Student: How does an antibody hold a site made mostly of loops, where greasy side chains lie among backbone groups that need hydrogen-bond partners? The target is a DUF7668 domain-containing protein from Pseudomonadota.

Its sequence: MQSMDCAAVDLVKHVVELLVAGEFDAAAQVASYSRLSAEDIAEAIRSYGCILINPPSHVWQELDVISVAIAAQPTWSVVCNLWTLEEGRSDLSLVCTIAMPAGIDGPSIEIDGIYVR

The starting antibody Fv: VH: DVQLQESGPSLVKPSQTLSLTCSVTGDSVTSHLWSWIRKFPGNRLEYMGYVHFNGKTNYNPSLKSRISITRDTSKNQYYLDLNSVTTEDTATYYCANLIRFYWGQGTLVTVSA VL: DIVLTQSPATLSVTPGNSVSLSCRASQSVYDLLHWYQQKSHESPRLLIKYASTLESGIPSRFSGSGSGTDFTLSINSVETEDFGMYFCQQTLTSNLTFGGGTKLEIK

A model of the two together, with the target as the first chain:
Amino acid sequence: MQSMDCAAVDLVKHVVELLVAGEFDAAAQVASYSRLSAEDIAEAIRSYGCILINPPSHVWQELDVISVAIAAQPTWSVVCNLWTLEEGRSDLSLVCTIAMPAGIDGPSIEIDGIYVR
Amino acid sequence: DVQLQESGPSLVKPSQTLSLTCSVTGDSVTSHLWSWIRKFPGNRLEYMGYVHFNGKTNYNPSLKSRISITRDTSKNQYYLDLNSVTTEDTATYYCANLIRFYWGQGTLVTVSA
Amino acid sequence: DIVLTQSPATLSVTPGNSVSLSCRASQSVYDLLHWYQQKSHESPRLLIKYASTLESGIPSRFSGSGSGTDFTLSINSVETEDFGMYFCQQTLTSNLTFGGGTKLEIK
């Protein structure tokens, strides 16, 4: 299993921090592509019914990452369990795709979904 | 810009119910969770409880059957009721969101005969 | 429930000197611990969130460290405006408890 670049992990962390802060427009804008609008993101979290908290810092070293071998550029599928005040580590997850596009400085992120896994 | 403002009586008699209101602007009481905290004259802070956006509550066990936190979504307010107060309940009461770090200005409530 | 024990209860310091305030949790809270300052007649002011992240607008002489059960708030070169109460608070569990506080006063 190949590790993601530190910049890519930091991008996932930044998106999660925006979700915890309730900055859903900002979270959607950080993504180069999001299947979910800011309203869709807010509704997914609201319908789950728990309060997001920032994950403990060790989580960023333990992300569930799968390299996408057939992609034209370095690409990873990432599942990040969100944390809640009621549960601690929850089954509610941010699912995203990280890519390192050719000719572009730094990673890009696509928000694929927020759902229970 | 989120603002929280406490209101209610500054003087309550022993054995009565202390009732306070928190008015929220810039965010909705149906969003996230909303808490009550108090500071005693000796400068100790005590978490009292919260109401969740789905209406569920959490209360400090030390206050268990005496406390009730409710909300009115049409007024965008949430409330504290503390029953059977004694002089030991004299404190400055704050409304707050302890996850997003919003605080009201506080209101002093004195419990005295 | 998680008990946060702060020490010392009172800390006397001459402005210009550096100090460290301790918060100890009864069980691990990871880094889900926050530090507040409260001056007389004011609301609590967030200084440090998540053990070590300095809140926007807080002077860089404040810093936080620790994880698990042992946490420290450090103030480098204390200024006269820094005197007051300091509290730690945890957000790991729904009973969002505070520490008993440390009073920082002029020596």
């Amino acid at each position: 299993m190949q590790s993601m670049d530190c910049a890519a992990v930091d991008l996932v962390k930044h998106v999660v921090e925006l979700l915890v802060a309730g900055e859903f427009d900002a979270a959607a804008q950080v993504a180069s592509y999001s299947r979910l609008s800011a309203e869709d993101i807010a509704e997914a979290i609201r319908s789950y019914g728990c309060i997001l908290i920032n994950p403990p810092s060790h989580v960023w070293q333990e992300l569930d990452v799968i390299s996408v071998a057939i992609a034209a550029q370095p690409t990873w599928s990432v599942v990040c369990n969100l944390w809640t005040l009621e549960e601690g580590r929850s089954d509610l997850s941010l699912v995203c795709t990280i890519a390192m596009p050719a000719g572009i400085d730094g990673p890009s992120i696509e928000i694929d979904g927020i759902y229970v896994r | 810009d989120v603002q929280l403002q406490e209101s209610g009586p500054s003087l309550v008699k022993p054995s009565q119910t202390l009732s306070l209101t928190c008015s929220v602007t810039g965010d909705s009481v149906t969003s996230h969770l909303w808490s009550w905290i108090r500071k005693f004259p000796g400068n100790r802070l005590e978490y009292m409880g919260y109401v969740h956006f789905n209406g569920k509550t959490n209360y400090n066990p030390s206050l268990k059957s005496r406390i009730s936190i409710t909300r009115d979504t049409s007024k965008n307010q949430y409330y504290l009721d503390l029953n059977s107060v004694t002089t030991e309940d004299t404190a400055t009461y704050y409304c707050a969101n302890l996850i997003r770090f919003y605080w009201g200005q506080g209101t002093l409530v004195t419990v005295s005969a | 429930d998680i008990v946060l024990t702060q020490s010392p209860a009172t800390l006397s310091v001459t402005p210009g000197n550096s100090v460290s305030l301790s918060c100890r949790a009864s069980q691990s809270v990871y880094d889900l611990l926050h530090w507040y300052q409260q001056k007389s007649h004011e609301s609590p002011r967030l200084l440090i969130k998540y053990a070590s992240t300095l809140e926007s607008g807080i002077p860089s002489r404040f810093s936080g460290s620790g994880s698990g059960t042992d946490f420290t708030l450090s103030i480098n070169s204390v200024e006269t405006e820094d005197f007051g109460m300091y509290f730690c608070q945890q957000t790991l569990t729904s009973n969002l408890t505070f520490g008993g506080g440390t009073k920082l006063e002029i020596k």

Tutor: It has to match both kinds of chemistry. All structures and binding outcomes here are computed, with nothing measured experimentally. Residues marked heavy or light are the antibody's, and numbering runs sequentially along each chain.

Student: Light T91, in CDR-L3, grazes target I53 and L85. Is light T91P bad news for predicted binding?

Tutor: Yes, predicted binding suffers badly, and the starting design remains the current lead. The mutant has no reliable placement on the target. Proline removes a backbone NH and restricts the chain, so it may distort the loop.

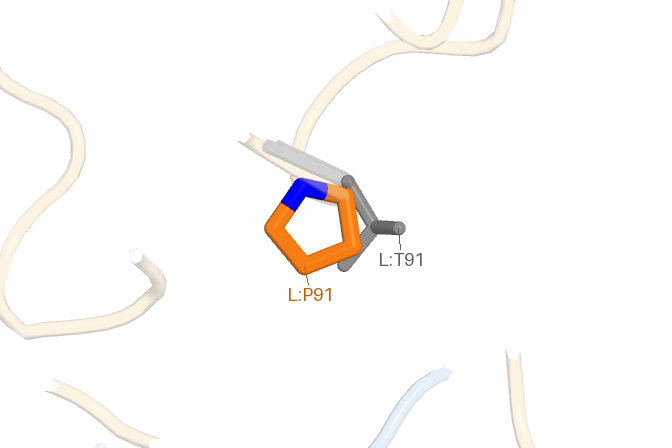
Light T91P, with the old side chain gray and the new one orange; target residues, blue in close-ups, are too distant to appear here. The close-ups each come from a single predicted structure, whose polar contacts are dashed; a bond that most other predictions lack is treated as absent in the text.

Student: Does light T91V, at that same spot, improve predicted binding?

Tutor: Yes, it is a predicted improvement, and this mutant becomes the current lead. Valine still only grazes target I53 and L85, so its contacts don't explain the gain. Plausibly, swapping a hydroxyl for a methyl suits these nonpolar neighbours while preserving threonine's branched shape.

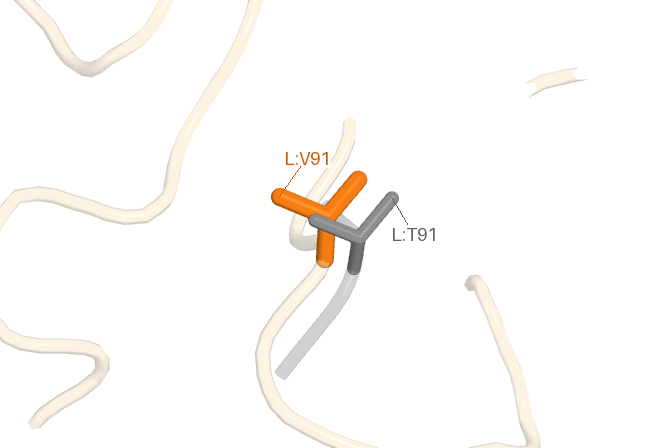
Light T91V, with no target residue near enough to draw.

Student: Heavy R100, in CDR-H3, just brushes target A21. Could heavy R100H weaken the modelled interaction?

Tutor: Yes, it is predicted to, so arginine stays. Histidine rests against target A21 and hydrogen-bonds to its backbone, and heavy H52 gains contact with target G49. However, heavy H32 loses its own bond and packing with A21, so the new histidine may merely displace an existing partner.

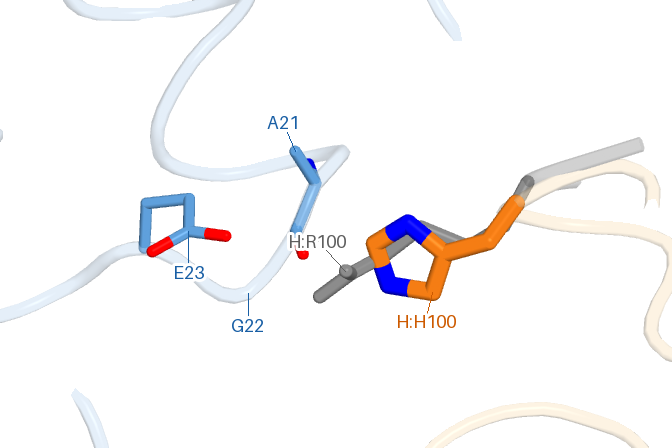
Heavy R100H beside target A21, G22 and E23.

Student: Light S94 hydrogen-bonds to the backbone of target L85 through both its backbone and its side chain. Could light S94K cost the antibody some predicted grip?

Tutor: Yes, the computed grip loosens. Lysine leans on target L85 without those bonds. Heavy H52 gains bonds to target G49 and E86, while heavy H32 loses target A21 and heavy Y50 loses target I51. Small serine probably allows a close approach that a longer side chain prevents.

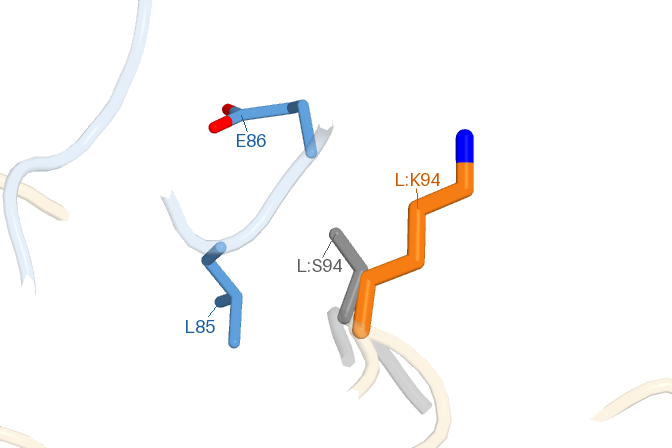
Light S94K beside target L85 and E86.

Student: Light L92 makes glancing contact with target I53, W83, T84 and L85. Is light L92I expected to reinforce the interaction?

Tutor: No, it is expected to undermine it severely. No trustworthy arrangement of the complex emerges, so there are no new contacts to read. Isoleucine is similarly greasy but branches nearer the backbone, which suggests that shape matters here.

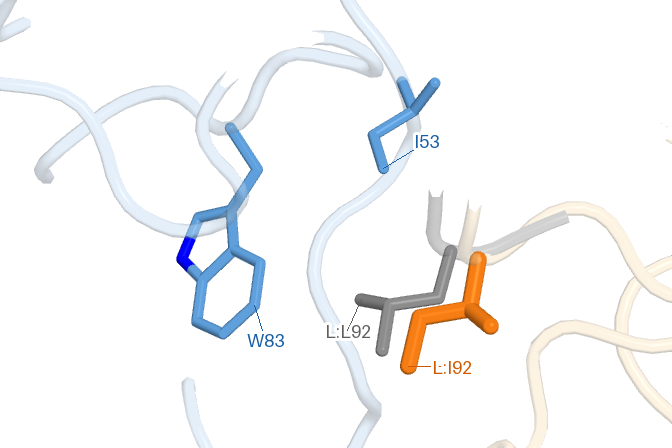
Light L92I beside target I53 and W83.

Student: Light Y50 lies against target N54 and hydrogen-bonds to it, while light T93 skims target L85. Is light Y50T + light T93Y bad news for computed binding?

Tutor: Yes, the prediction is very bad news. The antibody shifts on the target, with light T50 only brushing target S57 and light Y93 only skimming L85. Losing the ring and hydroxyl at target N54 is a plausible cause, but the two mutations can't be separated.

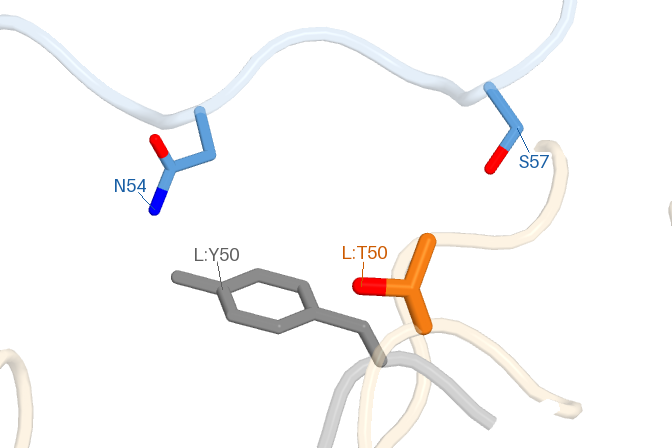
Light Y50T beside target N54 and S57.

Student: Back at light S94, with its bonds to the target L85 backbone, is light S94T bad news in the model?

Tutor: Yes, modelled binding suffers greatly. Threonine sits against target L85 and E86 but loses those bonds. Light Y30 also loses target W83, though heavy F53 gains target I45. A hydroxyl alone seems insufficient, and the added methyl may spoil the close fit.

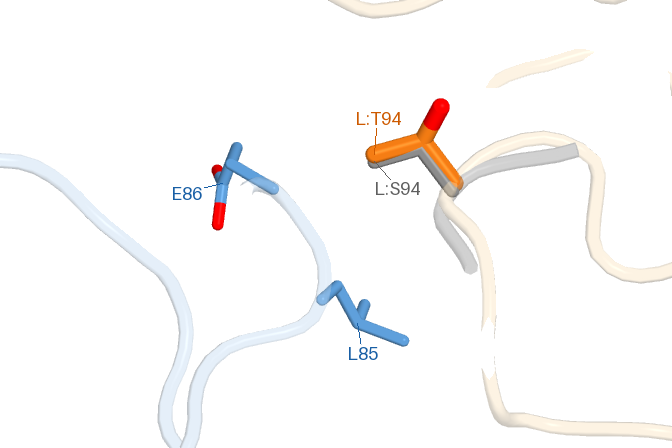
Light S94T beside target L85 and E86.

Student: Heavy L33 rests on target I51, and heavy I99 just reaches target V20. Does heavy L33Q + heavy I99L represent a predicted improvement?

Tutor: No, a large predicted regression, with no dependable binding geometry. Polar glutamine may be a poor partner for nonpolar target I51, although this pair alone can't assign the blame.

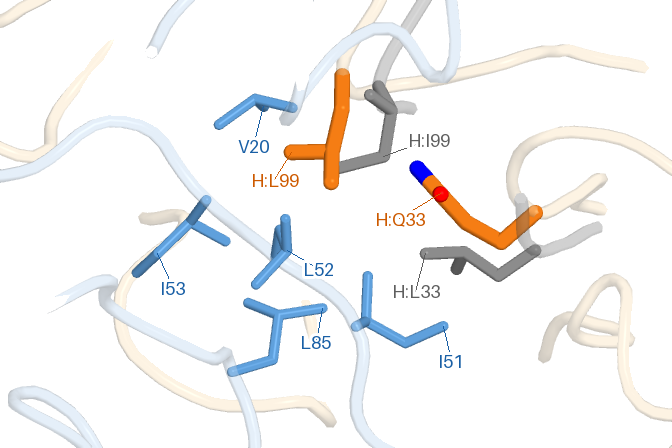
Heavy L33Q + heavy I99L with target V20, I51, L52, I53 and L85.

Student: Light Y30 nestles against target P56, H58 and W83, and light Y50 engages target N54. Could light Y30D + light Y50G weaken the predicted interaction?

Tutor: Yes, it is predicted to weaken sharply, and the antibody's placement becomes uncertain. Both aromatic rings are gone, and a short charged aspartate and a glycine presumably can't cover the same surface.

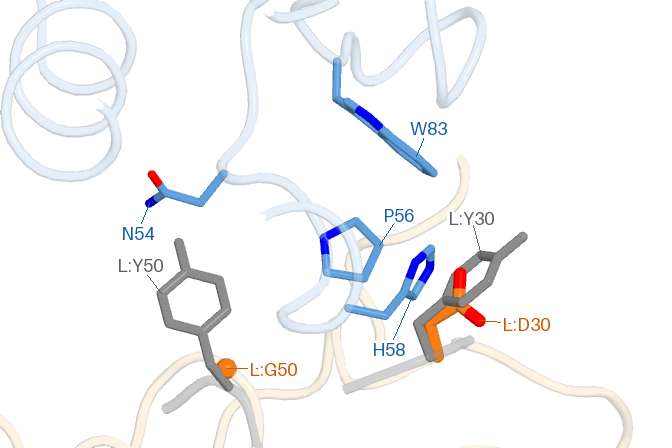
Light Y30D + light Y50G with target N54, P56, H58 and W83.

Student: Heavy F53 lies against target R46, and light L32 against target P56. Could heavy F53W + light L32M cost some modelled grip?

Tutor: Yes, the modelled grip loosens drastically, leaving no credible complex to inspect. Tryptophan may be too bulky, or flexible methionine may fit the proline less well than leucine does.

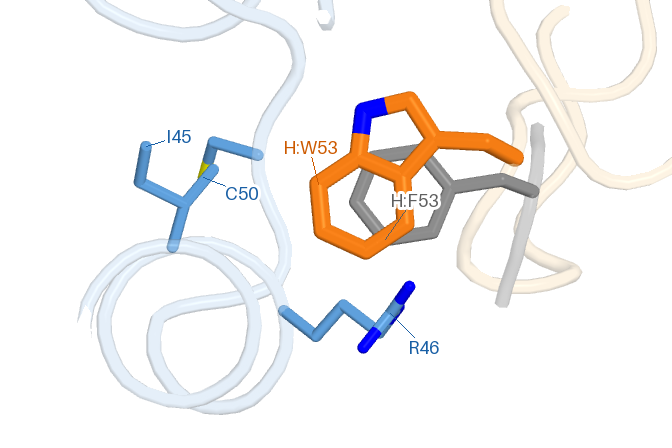
Heavy F53W, laid onto the current lead's pose, with target I45, R46 and C50.

Student: Heavy N58 has no consistent target contact, and light T93 skims target L85. Is heavy N58H + light T93N predicted to reinforce the interaction?

Tutor: No, it is predicted to undermine it. Both positions touch the target as little as before. Heavy H52 even gains bonds to target G49 and E86, and heavy I99 gains contact with target I51, so the contacts don't explain the decline.

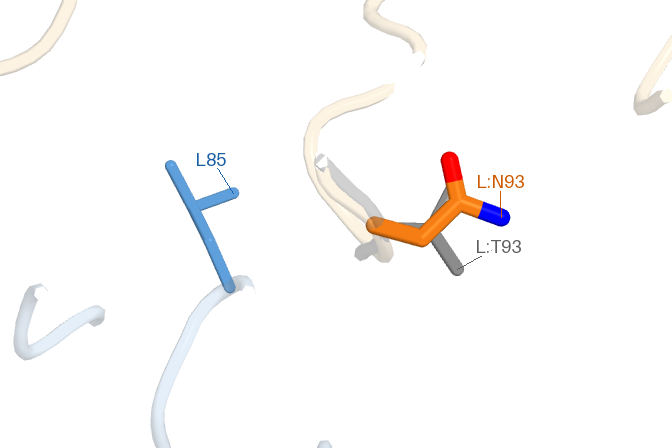
Light T93N beside target L85.

Student: Heavy Y50 spans target I51 and L85, while heavy R100 brushes target A21. Is heavy Y50P + heavy R100L bad news for expected binding?

Tutor: Yes, expected binding is far worse, and the mutant can't be placed with any certainty. Proline removes a broad ring and may disturb the strand leading into CDR-H2. Losing arginine's charge could also contribute.

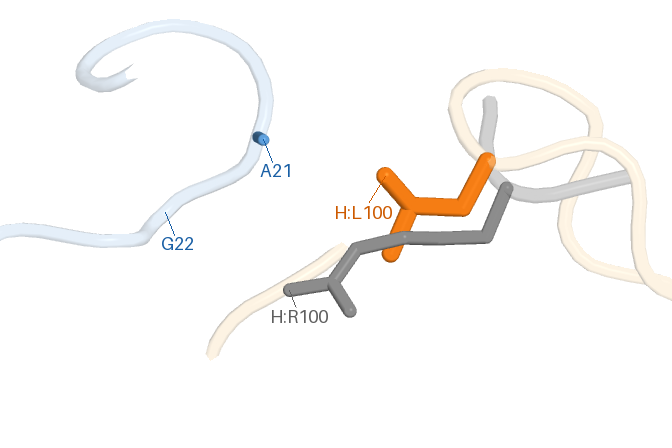
Heavy R100L beside target A21 and G22.

Student: The current lead still has light S94 bonded to the target L85 backbone. Is light S94H bad news for predicted binding?

Tutor: Yes, predicted binding suffers heavily, and no convincing complex forms in the model. Lysine, threonine and histidine differ chemically but are all larger than serine, which supports the idea that room is limited.

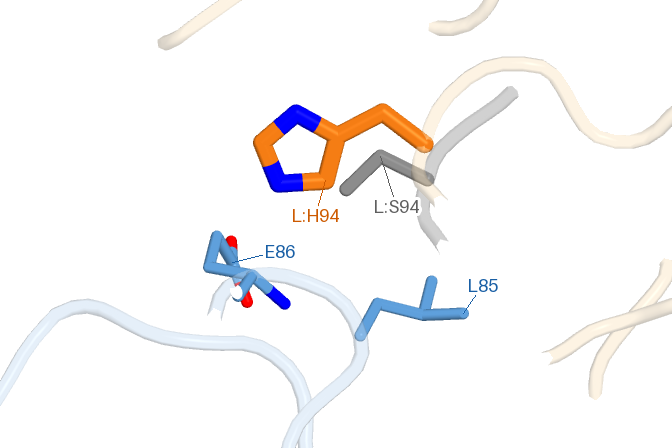
Light S94H beside target L85 and E86.

Student: Heavy N54 hydrogen-bonds to the backbone of target G49, and heavy I99 just reaches target V20. Does heavy N54Q + heavy I99L improve computed binding?

Tutor: Yes, it is a computed improvement, and both mutations join light T91V in the current lead. The longer glutamine bonds to the backbone of target R46 instead, and leucine lightly touches target I51, L52, I53 and L85. Heavy H52 now bonds to the G49 backbone and heavy F53 gains target G49 and C50, though heavy Y50 loses I51.

The gain may come from CDR-H2 settling more closely, leucine facing a greasy patch, or both. Since heavy I99L is tolerated here, heavy L33Q looks the likelier culprit in the earlier pair.

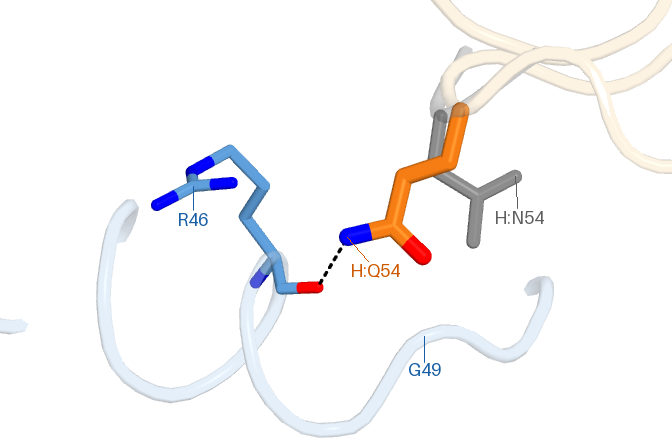
Heavy N54Q beside target R46 and G49.

Student: Heavy H32 now makes faint contact with target A21 and I51, as light V91 does with target I53 and L85. Could heavy H32N + light V91L cost some predicted grip?

Tutor: Yes, the predicted grip loosens greatly, so neither is kept. Heavy N32 only grazes target I51, while light L91 presses on target L85. Heavy F53 loses target G49 and C50, and light Y50 loses its bond to target N54. The larger leucine may nudge the interface out of register, but removing the histidine could matter too.

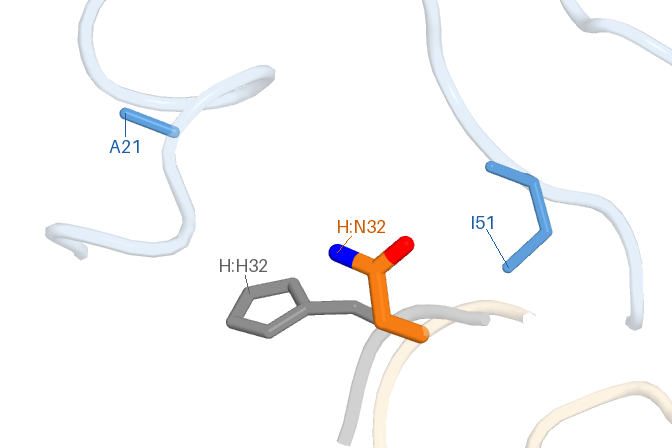
Heavy H32N beside target A21 and I51.

Student: Which design comes out best overall?

Tutor: The one carrying light T91V + heavy N54Q + heavy I99L. Its predicted binding is far better than the starting design's, with moderate confidence in the modelled interface.

Its sequence: VH: DVQLQESGPSLVKPSQTLSLTCSVTGDSVTSHLWSWIRKFPGNRLEYMGYVHFQGKTNYNPSLKSRISITRDTSKNQYYLDLNSVTTEDTATYYCANLLRFYWGQGTLVTVSA VL: DIVLTQSPATLSVTPGNSVSLSCRASQSVYDLLHWYQQKSHESPRLLIKYASTLESGIPSRFSGSGSGTDFTLSINSVETEDFGMYFCQQVLTSNLTFGGGTKLEIK

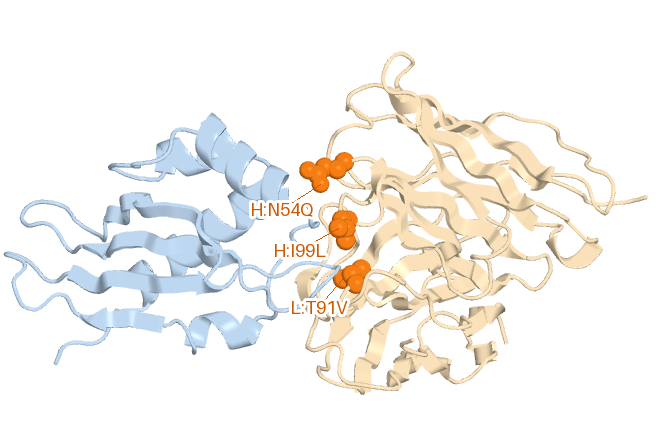
The whole final complex, with the target pale blue, the antibody pale orange and side chains that differ from the start as orange spheres.

Student: So what does this target want from a binder?

Tutor: The predictions favor aromatic and aliphatic side chains over its nonpolar patches. Heavy L33, H52 and F53 cover target I51, while heavy Y50 and light L96 meet target L85. Light Y30 and L32 cover target P56, and light Y30 and L92 meet target W83.

They also favor polar groups that reach the target's backbone: heavy H52 to G49, heavy Q54 to R46, heavy R100 to A21, light D31 to S57, and a small serine at light 94 to L85. Light Y50 adds a bond to target N54. Valine is preferred at light 91, and leucine at heavy 99 together with glutamine at heavy 54.

They argue against enlarging light 94, moving the branch at light 92, or putting proline at light 91. Removing the contacting tyrosines also looks unfavorable, though that evidence comes only from paired mutations. Be wary, too, of a new contact that comes at the expense of an existing hydrogen bond.